Designing a minibinder against a putative aldolase

The target is a putative 4-hydroxy-4-methyl-2-oxoglutarate aldolase.

Target sequence: MSTVDLAAHPVATGVSRERLARLDTAALSDALDSLGIAGVLPGLAARVPGAVAFGPAYTVRYRPVADRAGFRNAANYLDEVPAGAVVVIDNGGSLTCTNWGSLLTAVARSRGLAGTVLHGSARDLAEVRELGYPLHSTGVTMVSGKNRVELDRVQVELEIGGTAVAPGDLIFADDNGVLCVPAARLAEVVDRAERVDATERRIRAAVEAGSRLDEARAAYRYDRPWEGLGAGAGAGTGAGTGTGAASGSEGVDGVR

Starting binder sequence: MRTPRQTRADRRQLRRLAREAIRDPGFLFYALWGIAVIAERNPSLLEEARRHAEAVLEAARRR

Modelled complex:
């Protein structure tokens, strides 16, 4: 196996990390909708502006302490999380204590984790932002989880806001929020999202060149972009170029 | 650039990922993903990471 094969290995999913890096939650959300897949984790705000995280989910569930025996094993699971994973924590959306702060951020960065998605609250945001570690959470609070919550289980299916998150599902998070894509459907969703993204670029280029929004959308089948582009006809004659001059998208397409 | 201490930790993680994926096909996706990430972060381990990925894939094919 060559070095290129390792870095670009299609993985069991058939989707490279490079392809994912060119997408965003908006394109992926539209793809999920078009396929009838529930993937939105609502109510999780980006805490590090501009940060993007994606990778397989490593799931973590907390529960209220059952015994006043003291703090134990609240975050030792981090020693087991594979590099490149996104930690997904369910603490019931709690606004009253935290499950993530600066120490865990430093550990996660040292281990090469892609980011943390917390159905619950975080603290130490100034330091997390300084370190540039992608973090999404329901809320923020200064109050420790010590003696309030304890680790229940890891690598179990979670339900967050009506969306199932299984271990190994693809998490994608950016400034808009957090999505979960079932691992088994990942290739299909990414293919669809790329078509959604391509159509968006064409409509934008047309509008920036002077077209009316309603005409550009009709020309590129905004409601069903995967149909409008058909086999190989991407830029089609006039249609692709509502684009007037150059075929295809002009700016962002930047074939650099 | 990763320090010598960080490189030793990276190497430990590579070995663990490979062992777990060889033992349990459910970890195949995690292991290959994580091995690639480590190799990108620490190019000095690229050849070792490649050997681990090949071992994982070979074990998976034998099932």
């Amino acid at each position: 196996m060559s070095t290129v094969d390792l870095a670009a290995h299609p993985v069991a999913t058939g989707v490279s990390r490079e392809r994912l890096a060119r997408l965003d939650t908006a394109a992926l959300s539209d793809a999920l909708d078009s396929l009838g897949i529930a993937g939105v984790l609502p109510g999780l705000a980006a805490r590090v502006p501009g940060a993007v995280a994606f990778g397989p989910a490593y799931t973590v569930r907390y529960r209220p302490v059952a015994d006043r025996a003291g703090f134990r094993n609240a975050a030792n699971y981090l020693d087991e999380v594979p590099a490149g994973a996104v930690v997904v924590i369910d603490n019931g959306g709690s606004l009253t204590c935290t499950n993530w702060g600066s120490l865990l951020t430093a550990v996660a960065r040292s281990r090469g984790l892609a980011g943390t998605v917390l159905h619950g609250s975080a603290r130490d945001l100034a330091e997390v932002r300084e370190l540039g570690y992608p973090l999404h959470s329901t809320g923020v609070t200064m109050v420790s989880g010590k003696n309030r919550v304890e680790l229940d289980r890891v690598q179990v299916e979670l339900e967050i806001g009506g969306t199932a998150v299984a271990p190994g599902d693809l998490i994608f998070a950016d400034d808009n929020g957090v999505l979960c894509v079932p691992a088994a459907r990942l290739a299909e969703v990414v293919d669809r999202a790329e078509r959604v993204d391509a159509t968006e670029r064409r409509i934008r280029a047309a509008v920036e060149a002077g077209s009316r929004l309603d005409e550009a959308r009709a020309a590129y089948r905004y409601d069903r972009p995967w149909e409008g582009l058909g086999a190989g006809a991407g830029a089609g004659t006039g249609a692709g170029t509502g684009t007037g001059a150059a075929s295809g998208s002009e700016g962002v397409d930047g074939v650099r | 650039m990763r320090t010598p201490r960080q490189t030793r930790a990276d190497r430990r993680q590579l070995r663990r990922l490979a062992r777990e994926a060889i033992r349990d096909p459910g970890f195949l996706f995690y292991a290959l993903w994580g091995i690639a990430v480590i190799a990108e972060r620490n190019p000095s381990l690229l050849e070792e990471a490649r050997r681990h990925a090949e071992a994982v894939l070979e074990a998976a094919r034998r099932r």

All structures and binding outcomes here are predicted from computer models of the complex, not measured.

Step 1. Ala49, in the binder's third helix, has no steady contact with the target. True or false: A49E is predicted to cost the binder some of its binding.

Result: False; predicted binding is about the same, and the starting design remains the baseline, the best so far. Glu49 makes no steady contact either, which probably explains the tolerance, although the binder shifts on the target.

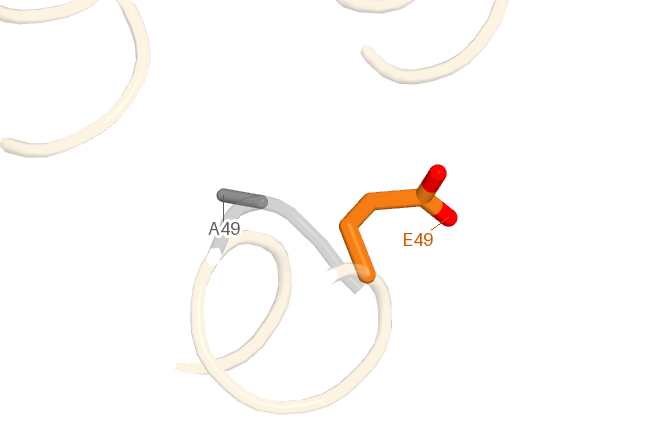
A49E, with the old side chain gray and the new one orange; target residues, blue in the close-ups, are too distant to appear here. Only one of the repeated predictions is pictured each time, with dashes for its possible hydrogen bonds; a bond that most other predictions lack is treated as absent in the text.

Step 2. Tyr30, in the binder's second helix, lies against the target's Pro56, Pro82 and Gly168 and hydrogen-bonds to its Gln155. Would you expect Y30D to loosen the modelled hold?

Result: Yes, greatly, so the baseline stands. The variant cannot be placed reliably on the target. A short, charged aspartate probably cannot replace a ring that both covers nonpolar prolines and reaches a polar partner.

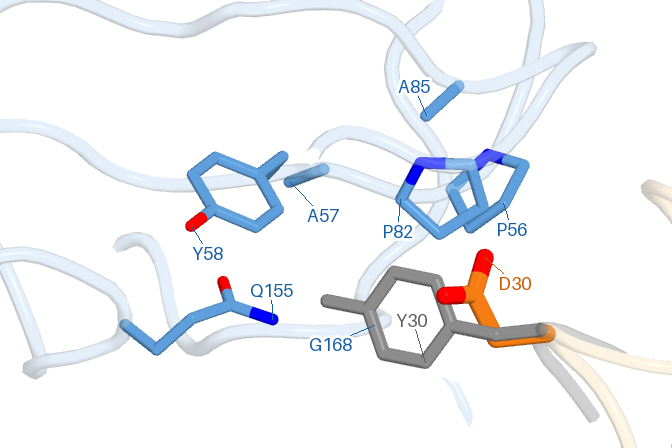
Y30D with target residues including Pro56, Pro82, Gln155 and Gly168.

Step 3. Gln13, in the binder's first helix, hydrogen-bonds to the backbone of the target's Ala83. Answer with up, down, or flat: how does Q13R affect predicted binding?

Result: Far down, with no dependable bound arrangement, and the change is dropped. The target's Arg111 is nearby, so a long, positive side chain may be both crowded and repelled.

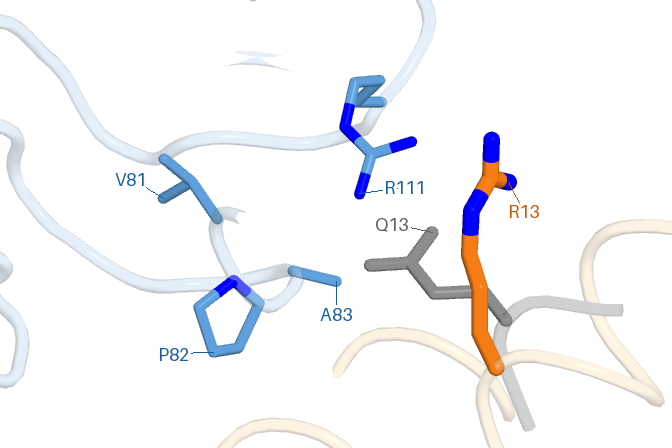
Q13R with the target's Val81, Pro82, Ala83 and Arg111.

Step 4. Leu32, in the binder's second helix, makes no lasting contact with the target. Would L32F strengthen the predicted grip?

Result: Yes, and this variant becomes the baseline. Phe32 rests against the target's His9 and Ala12, while the binder's Ala36 picks up the target's Ala7. The larger ring seems to reach a stretch near the target's N-terminus that leucine does not hold.

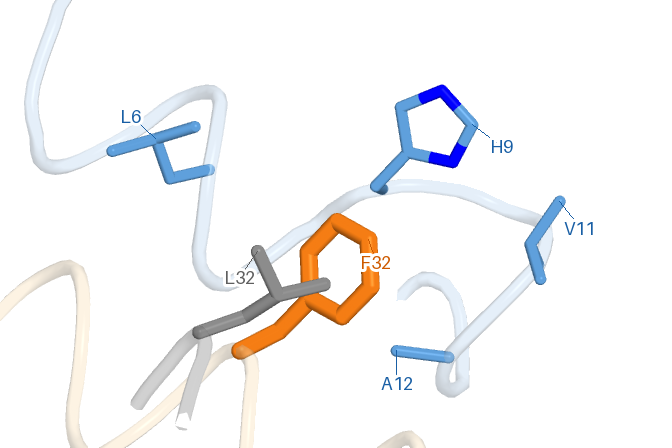
L32F with the target's Leu6, His9, Val11 and Ala12.

Step 5. Glu40, in the binder's second helix, forms a salt bridge with the target's Arg17 and touches its Thr3. Is the binder predicted to bind better with E40G?

Result: No, far worse, and Glu40 stays. Gly40 keeps neither contact, and the binder's Gln13 and Ala36 also lose contacts. Removing the charge pair is the likely cause, though glycine may also destabilize the helix.

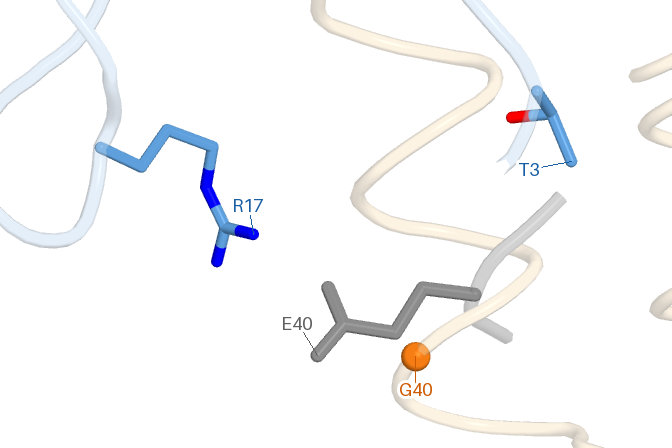
E40G with the target's Thr3 and Arg17.

Step 6. In the baseline, the binder's Gln13 hydrogen-bonds to the backbone of the target's Val81 and Ala83 and leans on its Pro82. True or false: Q13L would cost the binder some predicted binding.

Result: True, so the baseline is kept. Leu13 lies against the target's Arg111 instead, and several other contacts rearrange. Leucine's side chain cannot form hydrogen bonds, which suggests that this position needs a suitable polar group.

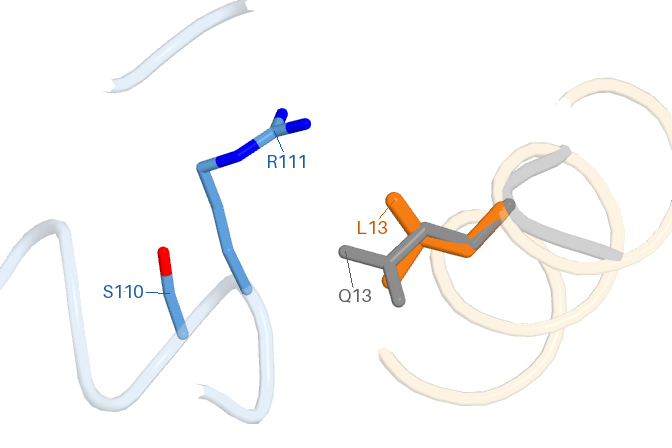
Q13L with the target's Ser110 and Arg111.

Step 7. Phe27, in the binder's second helix, sits against Pro167 in a target loop. Would you expect F27V to loosen the computed hold?

Result: Yes, it loosens, and Phe27 is retained. Val27 has no steady partner, and the salt bridge from the binder's Arg16 to the target's Glu80 is lost, though a few nonpolar contacts appear elsewhere. Valine is probably too short to replace a ring against proline.

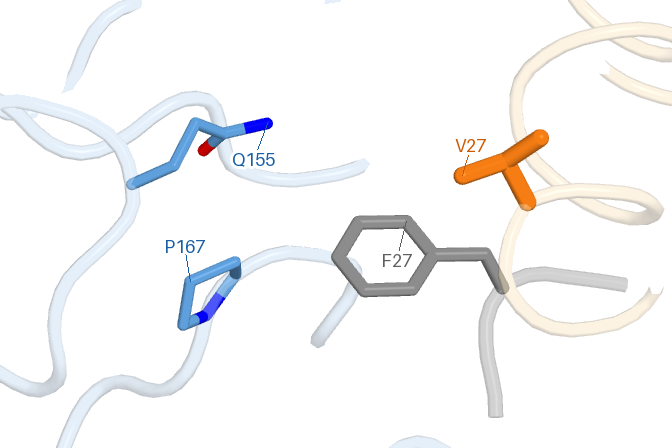
F27V with the target's Gln155 and Pro167.

Step 8. Leu46, in the binder's third helix, only grazes the target's Met1 and Thr3. Up, down, or flat: how does L46I affect predicted binding?

Result: Flat, and the baseline is unchanged. Ile46 just brushes the target's Thr3, while other contacts near the target's N-terminus come and go. Exchanging similar side chains at the fringe of the interface seems to matter little.

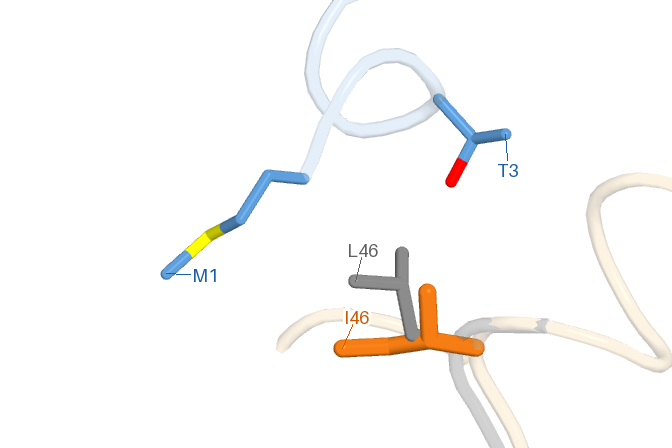
L46I with the target's Met1 and Thr3.

Step 9. Leu17, in the binder's first helix, rests on the target's Pro82. Would L17D strengthen the modelled grip?

Result: No, it weakens it sharply and is set aside. Asp17 still touches that proline, but the binder's Gln13 loses its hydrogen bond to the target's Ala83. Pressing a charge against a nonpolar ring probably costs favorable contact with water and offers little in return.

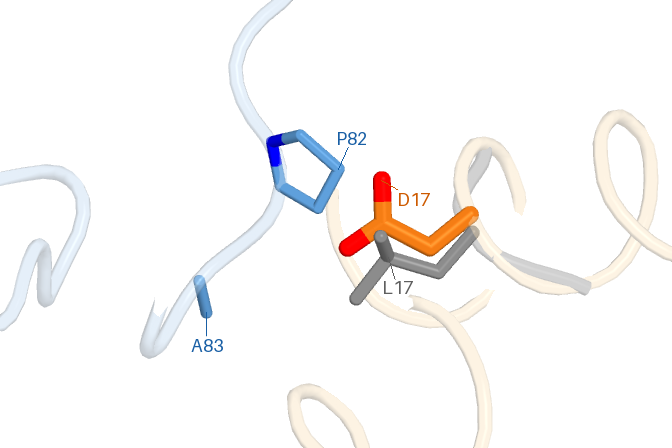
L17D with the target's Pro82 and Ala83.

Step 10. With Phe32 now in the baseline, the binder's Tyr30 still contacts the target's Pro56, Pro82, Gly168 and Gln155. Is this version predicted to bind better with Y30D?

Result: No, worse, and Tyr30 stays. This time the variant can be placed, but Asp30 only skims the target's Pro56, Ala57 and Gly168, and the hydrogen bond to Gln155 is gone. In both backgrounds, aspartate appears too small and polar for this surface.

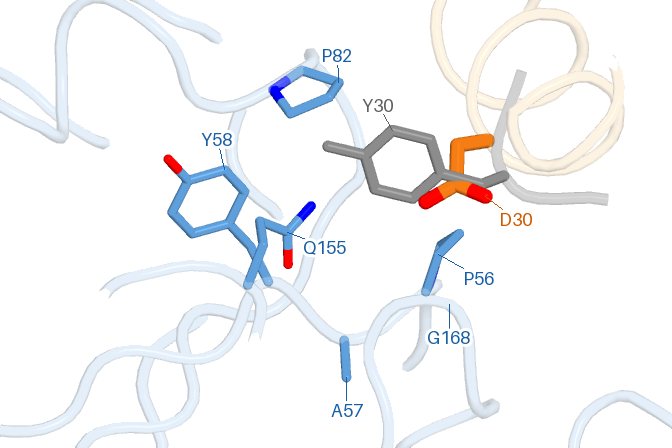
Y30D with target residues including Pro56, Ala57, Gln155 and Gly168.

Step 11. Leu57, in the binder's third helix, touches the target's His9 and Val11. True or false: L57R is expected to cost the binder some of its binding.

Result: False; it gains predicted binding and becomes the baseline. Arg57 keeps only the His9 contact, while the binder's Phe32 gains the target's Val11 and its Leu28 gains the target's Ala12. No new salt bridge appears, and the contacts do not clearly explain the gain.

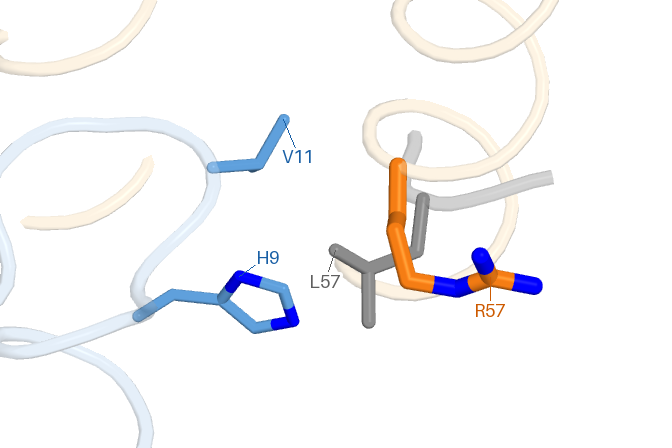
L57R with the target's His9 and Val11.

Step 12. The binder's Leu17 touches the target's Pro82, and its Phe29, in the second helix, covers the target's Thr13, Pro56, Leu170, Ala183 and Leu186. Its Phe32 meets the target's His9, Val11 and Ala12, and its Leu46 grazes the target's N-terminus. Would you expect L17F, F29A, F32L and L46F together to loosen the predicted hold?

Result: Yes, severely, and none is kept. Ala29 contacts only the target's His9, and Leu32 makes only glancing contacts. Phe17 adds the target's Ala83, and Phe46 lies against its Met1 and Leu6. Losing the rings at 29 and 32 plausibly strips away nonpolar packing, but the blame cannot be apportioned.

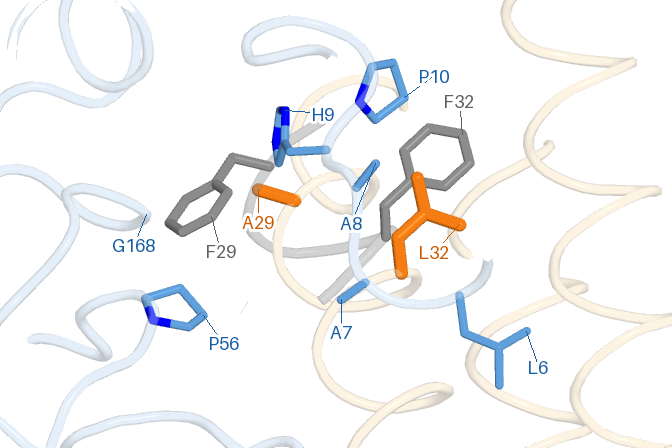
F29A and F32L with target residues including Leu6, His9, Pro10 and Pro56.

Step 13. The binder's Gln13 now touches the target's Pro82, and its Leu28 the target's Ala12. Its Arg41, in the second helix, hydrogen-bonds to the backbone of the target's Ser110 and lies against Gly112, while its Arg50, in the third, brushes the target's Ser2. Up, down, or flat: how do Q13E, L28D, R41M and R50A together affect predicted binding?

Result: Up, and all four enter the baseline. Glu13 hydrogen-bonds to the backbone of the target's Ala83 and forms a salt bridge with its Arg111. Asp28 has no steady partner, Met41 keeps the Gly112 contact, and Ala50 grazes the target's Leu6. The new charge pair would fit the poorer results with arginine and leucine at 13, but no change here is isolated.

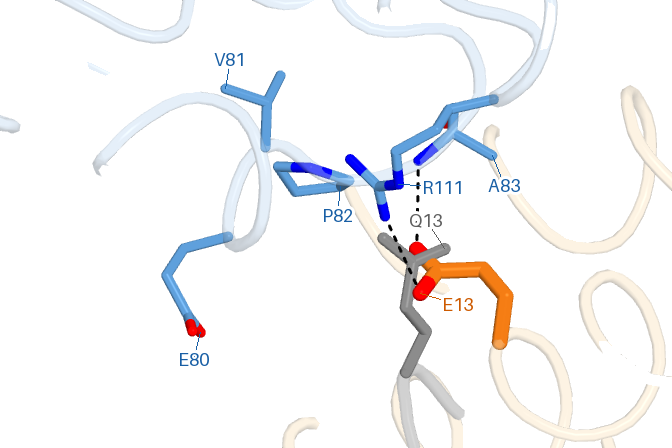
Q13E with target residues including Pro82, Ala83 and Arg111.

Step 14. Asp28, in the binder's second helix, has no lasting contact with the target. Would D28F strengthen the computed grip?

Result: No, predicted binding stays roughly where it was, and Asp28 remains. Phe28 does reach the target's His9, but an extra contact at this apparently peripheral position brings no clear benefit.

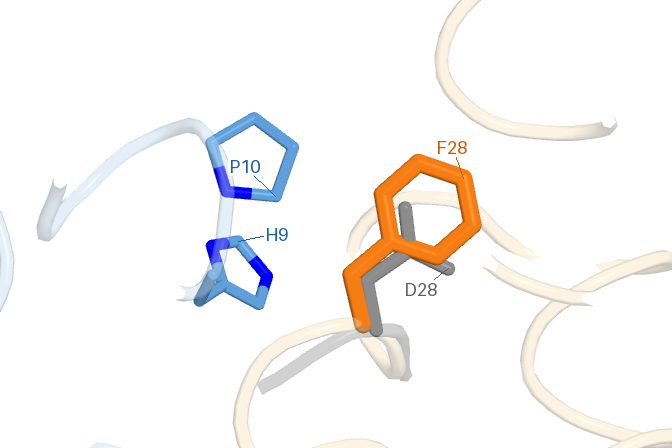
D28F with the target's His9 and Pro10.

Step 15. The binder's Glu13 pairs with the target's Arg111 and bonds to its Ala83, and the binder's Glu40 pairs with the target's Arg17. Trp33, in the binder's second helix, nestles among the target's Arg17, Leu20, Phe54, Gly55, Pro56, Gly84 and Leu170, hydrogen-bonding to the Gly84 backbone. The binder's Ala53 skims the target's Leu6. Is predicted binding better with E13R, W33F, E40I and A53P together?

Result: No, far worse, with no reliable placement, so the baseline holds. Both acidic partners for the arginines are removed, phenylalanine lacks tryptophan's hydrogen-bond donor, and proline may disrupt the binder's third helix. Any of these could contribute.

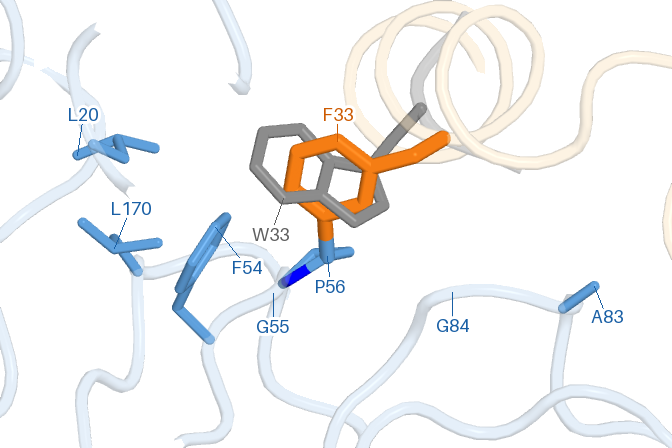
W33F with target residues including Leu20, Phe54, Pro56, Gly84 and Leu170.

Step 16. The binder's Glu40 is salt-bridged to the target's Arg17. True or false: E40D would cost the binder some predicted binding.

Result: True, a great deal, and the change is dropped. No trustworthy bound arrangement emerges. Aspartate keeps the charge but is one carbon shorter and less suited to helices, so reach or helix stability probably matters too.

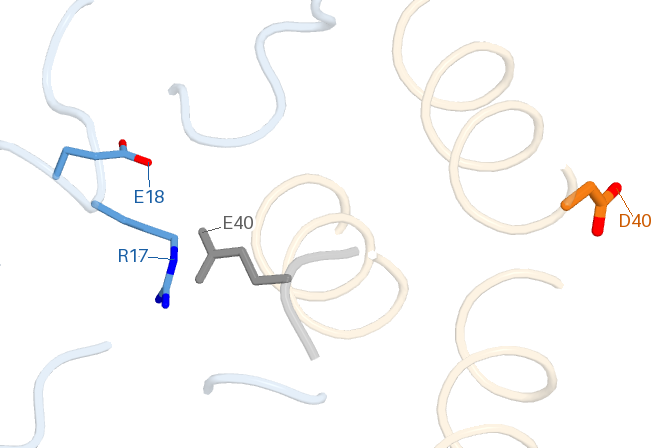
E40D with the target's Arg17 and Glu18.

Step 17. The binder's Leu17 and Phe27 both rest on the target's Pro82, its Phe32 now only brushes the target's Leu6, and its Leu46 has no steady partner. Would you expect L17F, F27L, F32W and L46S together to loosen the modelled hold?

Result: Yes, greatly, and none is carried forward. Trp32 spreads over the target's Val4, Leu6, His9 and Val11, and Phe17 adds its Ala83, but Leu27 and Ser46 make no lasting contact. Hydrogen bonds from the binder's Arg16 and Tyr30 to the target's Glu80 and Gln155 disappear. The added bulk may displace these contacts, or the loss of Phe27 may matter; the causes cannot be separated.

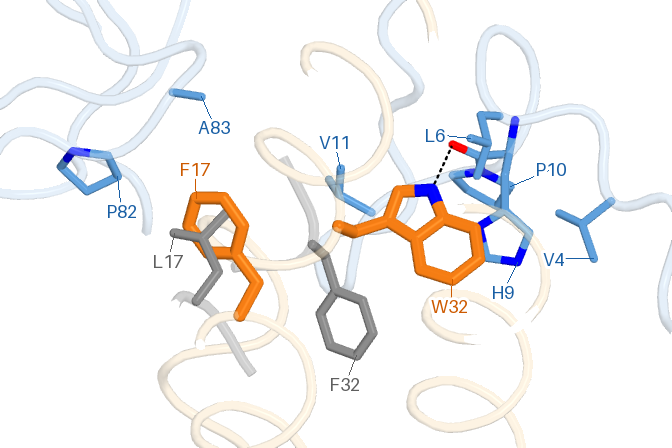
F32W and L17F with target residues including Leu6, His9, Val11, Pro82 and Ala83.

Step 18. The binder's Glu40 still pairs with the target's Arg17. Up, down, or flat: how does E40W affect predicted binding?

Result: Far down, and Glu40 stays. The variant cannot be positioned with confidence. Bulky, neutral tryptophan cannot form the salt bridge, and together with glycine and aspartate it suggests a need for both glutamate's charge and its length.

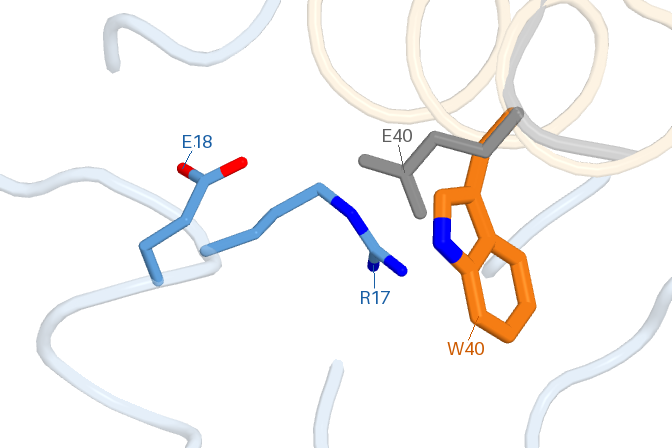
E40W with the target's Arg17 and Glu18.

The best design is the baseline from step 13, carrying Q13E, L28D, L32F, R41M, R50A and L57R. It is predicted to bind far better than the start, with a confidently modelled interface.

Its sequence: MRTPRQTRADRRELRRLAREAIRDPGFDFYAFWGIAVIAEMNPSLLEEAARHAEAVREAARRR

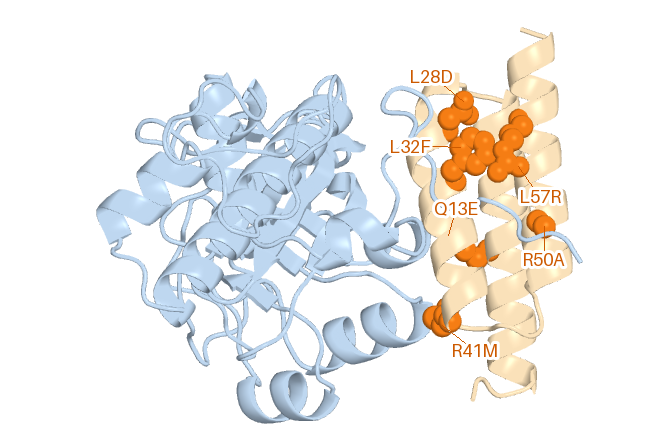
The whole final complex, with the target pale blue, the binder pale orange and side chains that differ from the start as orange spheres.

The predictions favor a binder whose second helix presents aromatic rings to the target's Pro56 strand and Pro82 loop. Binder Tyr30 combines packing with hydrogen bonds, and Phe27 does better than valine. Trp33 and Phe29 also look central, although they are changed only in groups. In the binder's first helix, leucine at 17 suits the target's Pro82.

Around this core, the models favor glutamates facing the target's arginines: binder Glu40 for Arg17 and, less certainly, binder Glu13 for Arg111 and the Ala83 backbone. Toward the target's N-terminus, they prefer phenylalanine at binder position 32 and arginine at 57 over leucine, though the contacts there vary. Binder positions 28, 46 and 49 tolerate the single changes tried.

The predictions argue against aspartate at binder positions 17 and 30, arginine or leucine at 13, and every replacement tried for Glu40, even one that keeps its charge.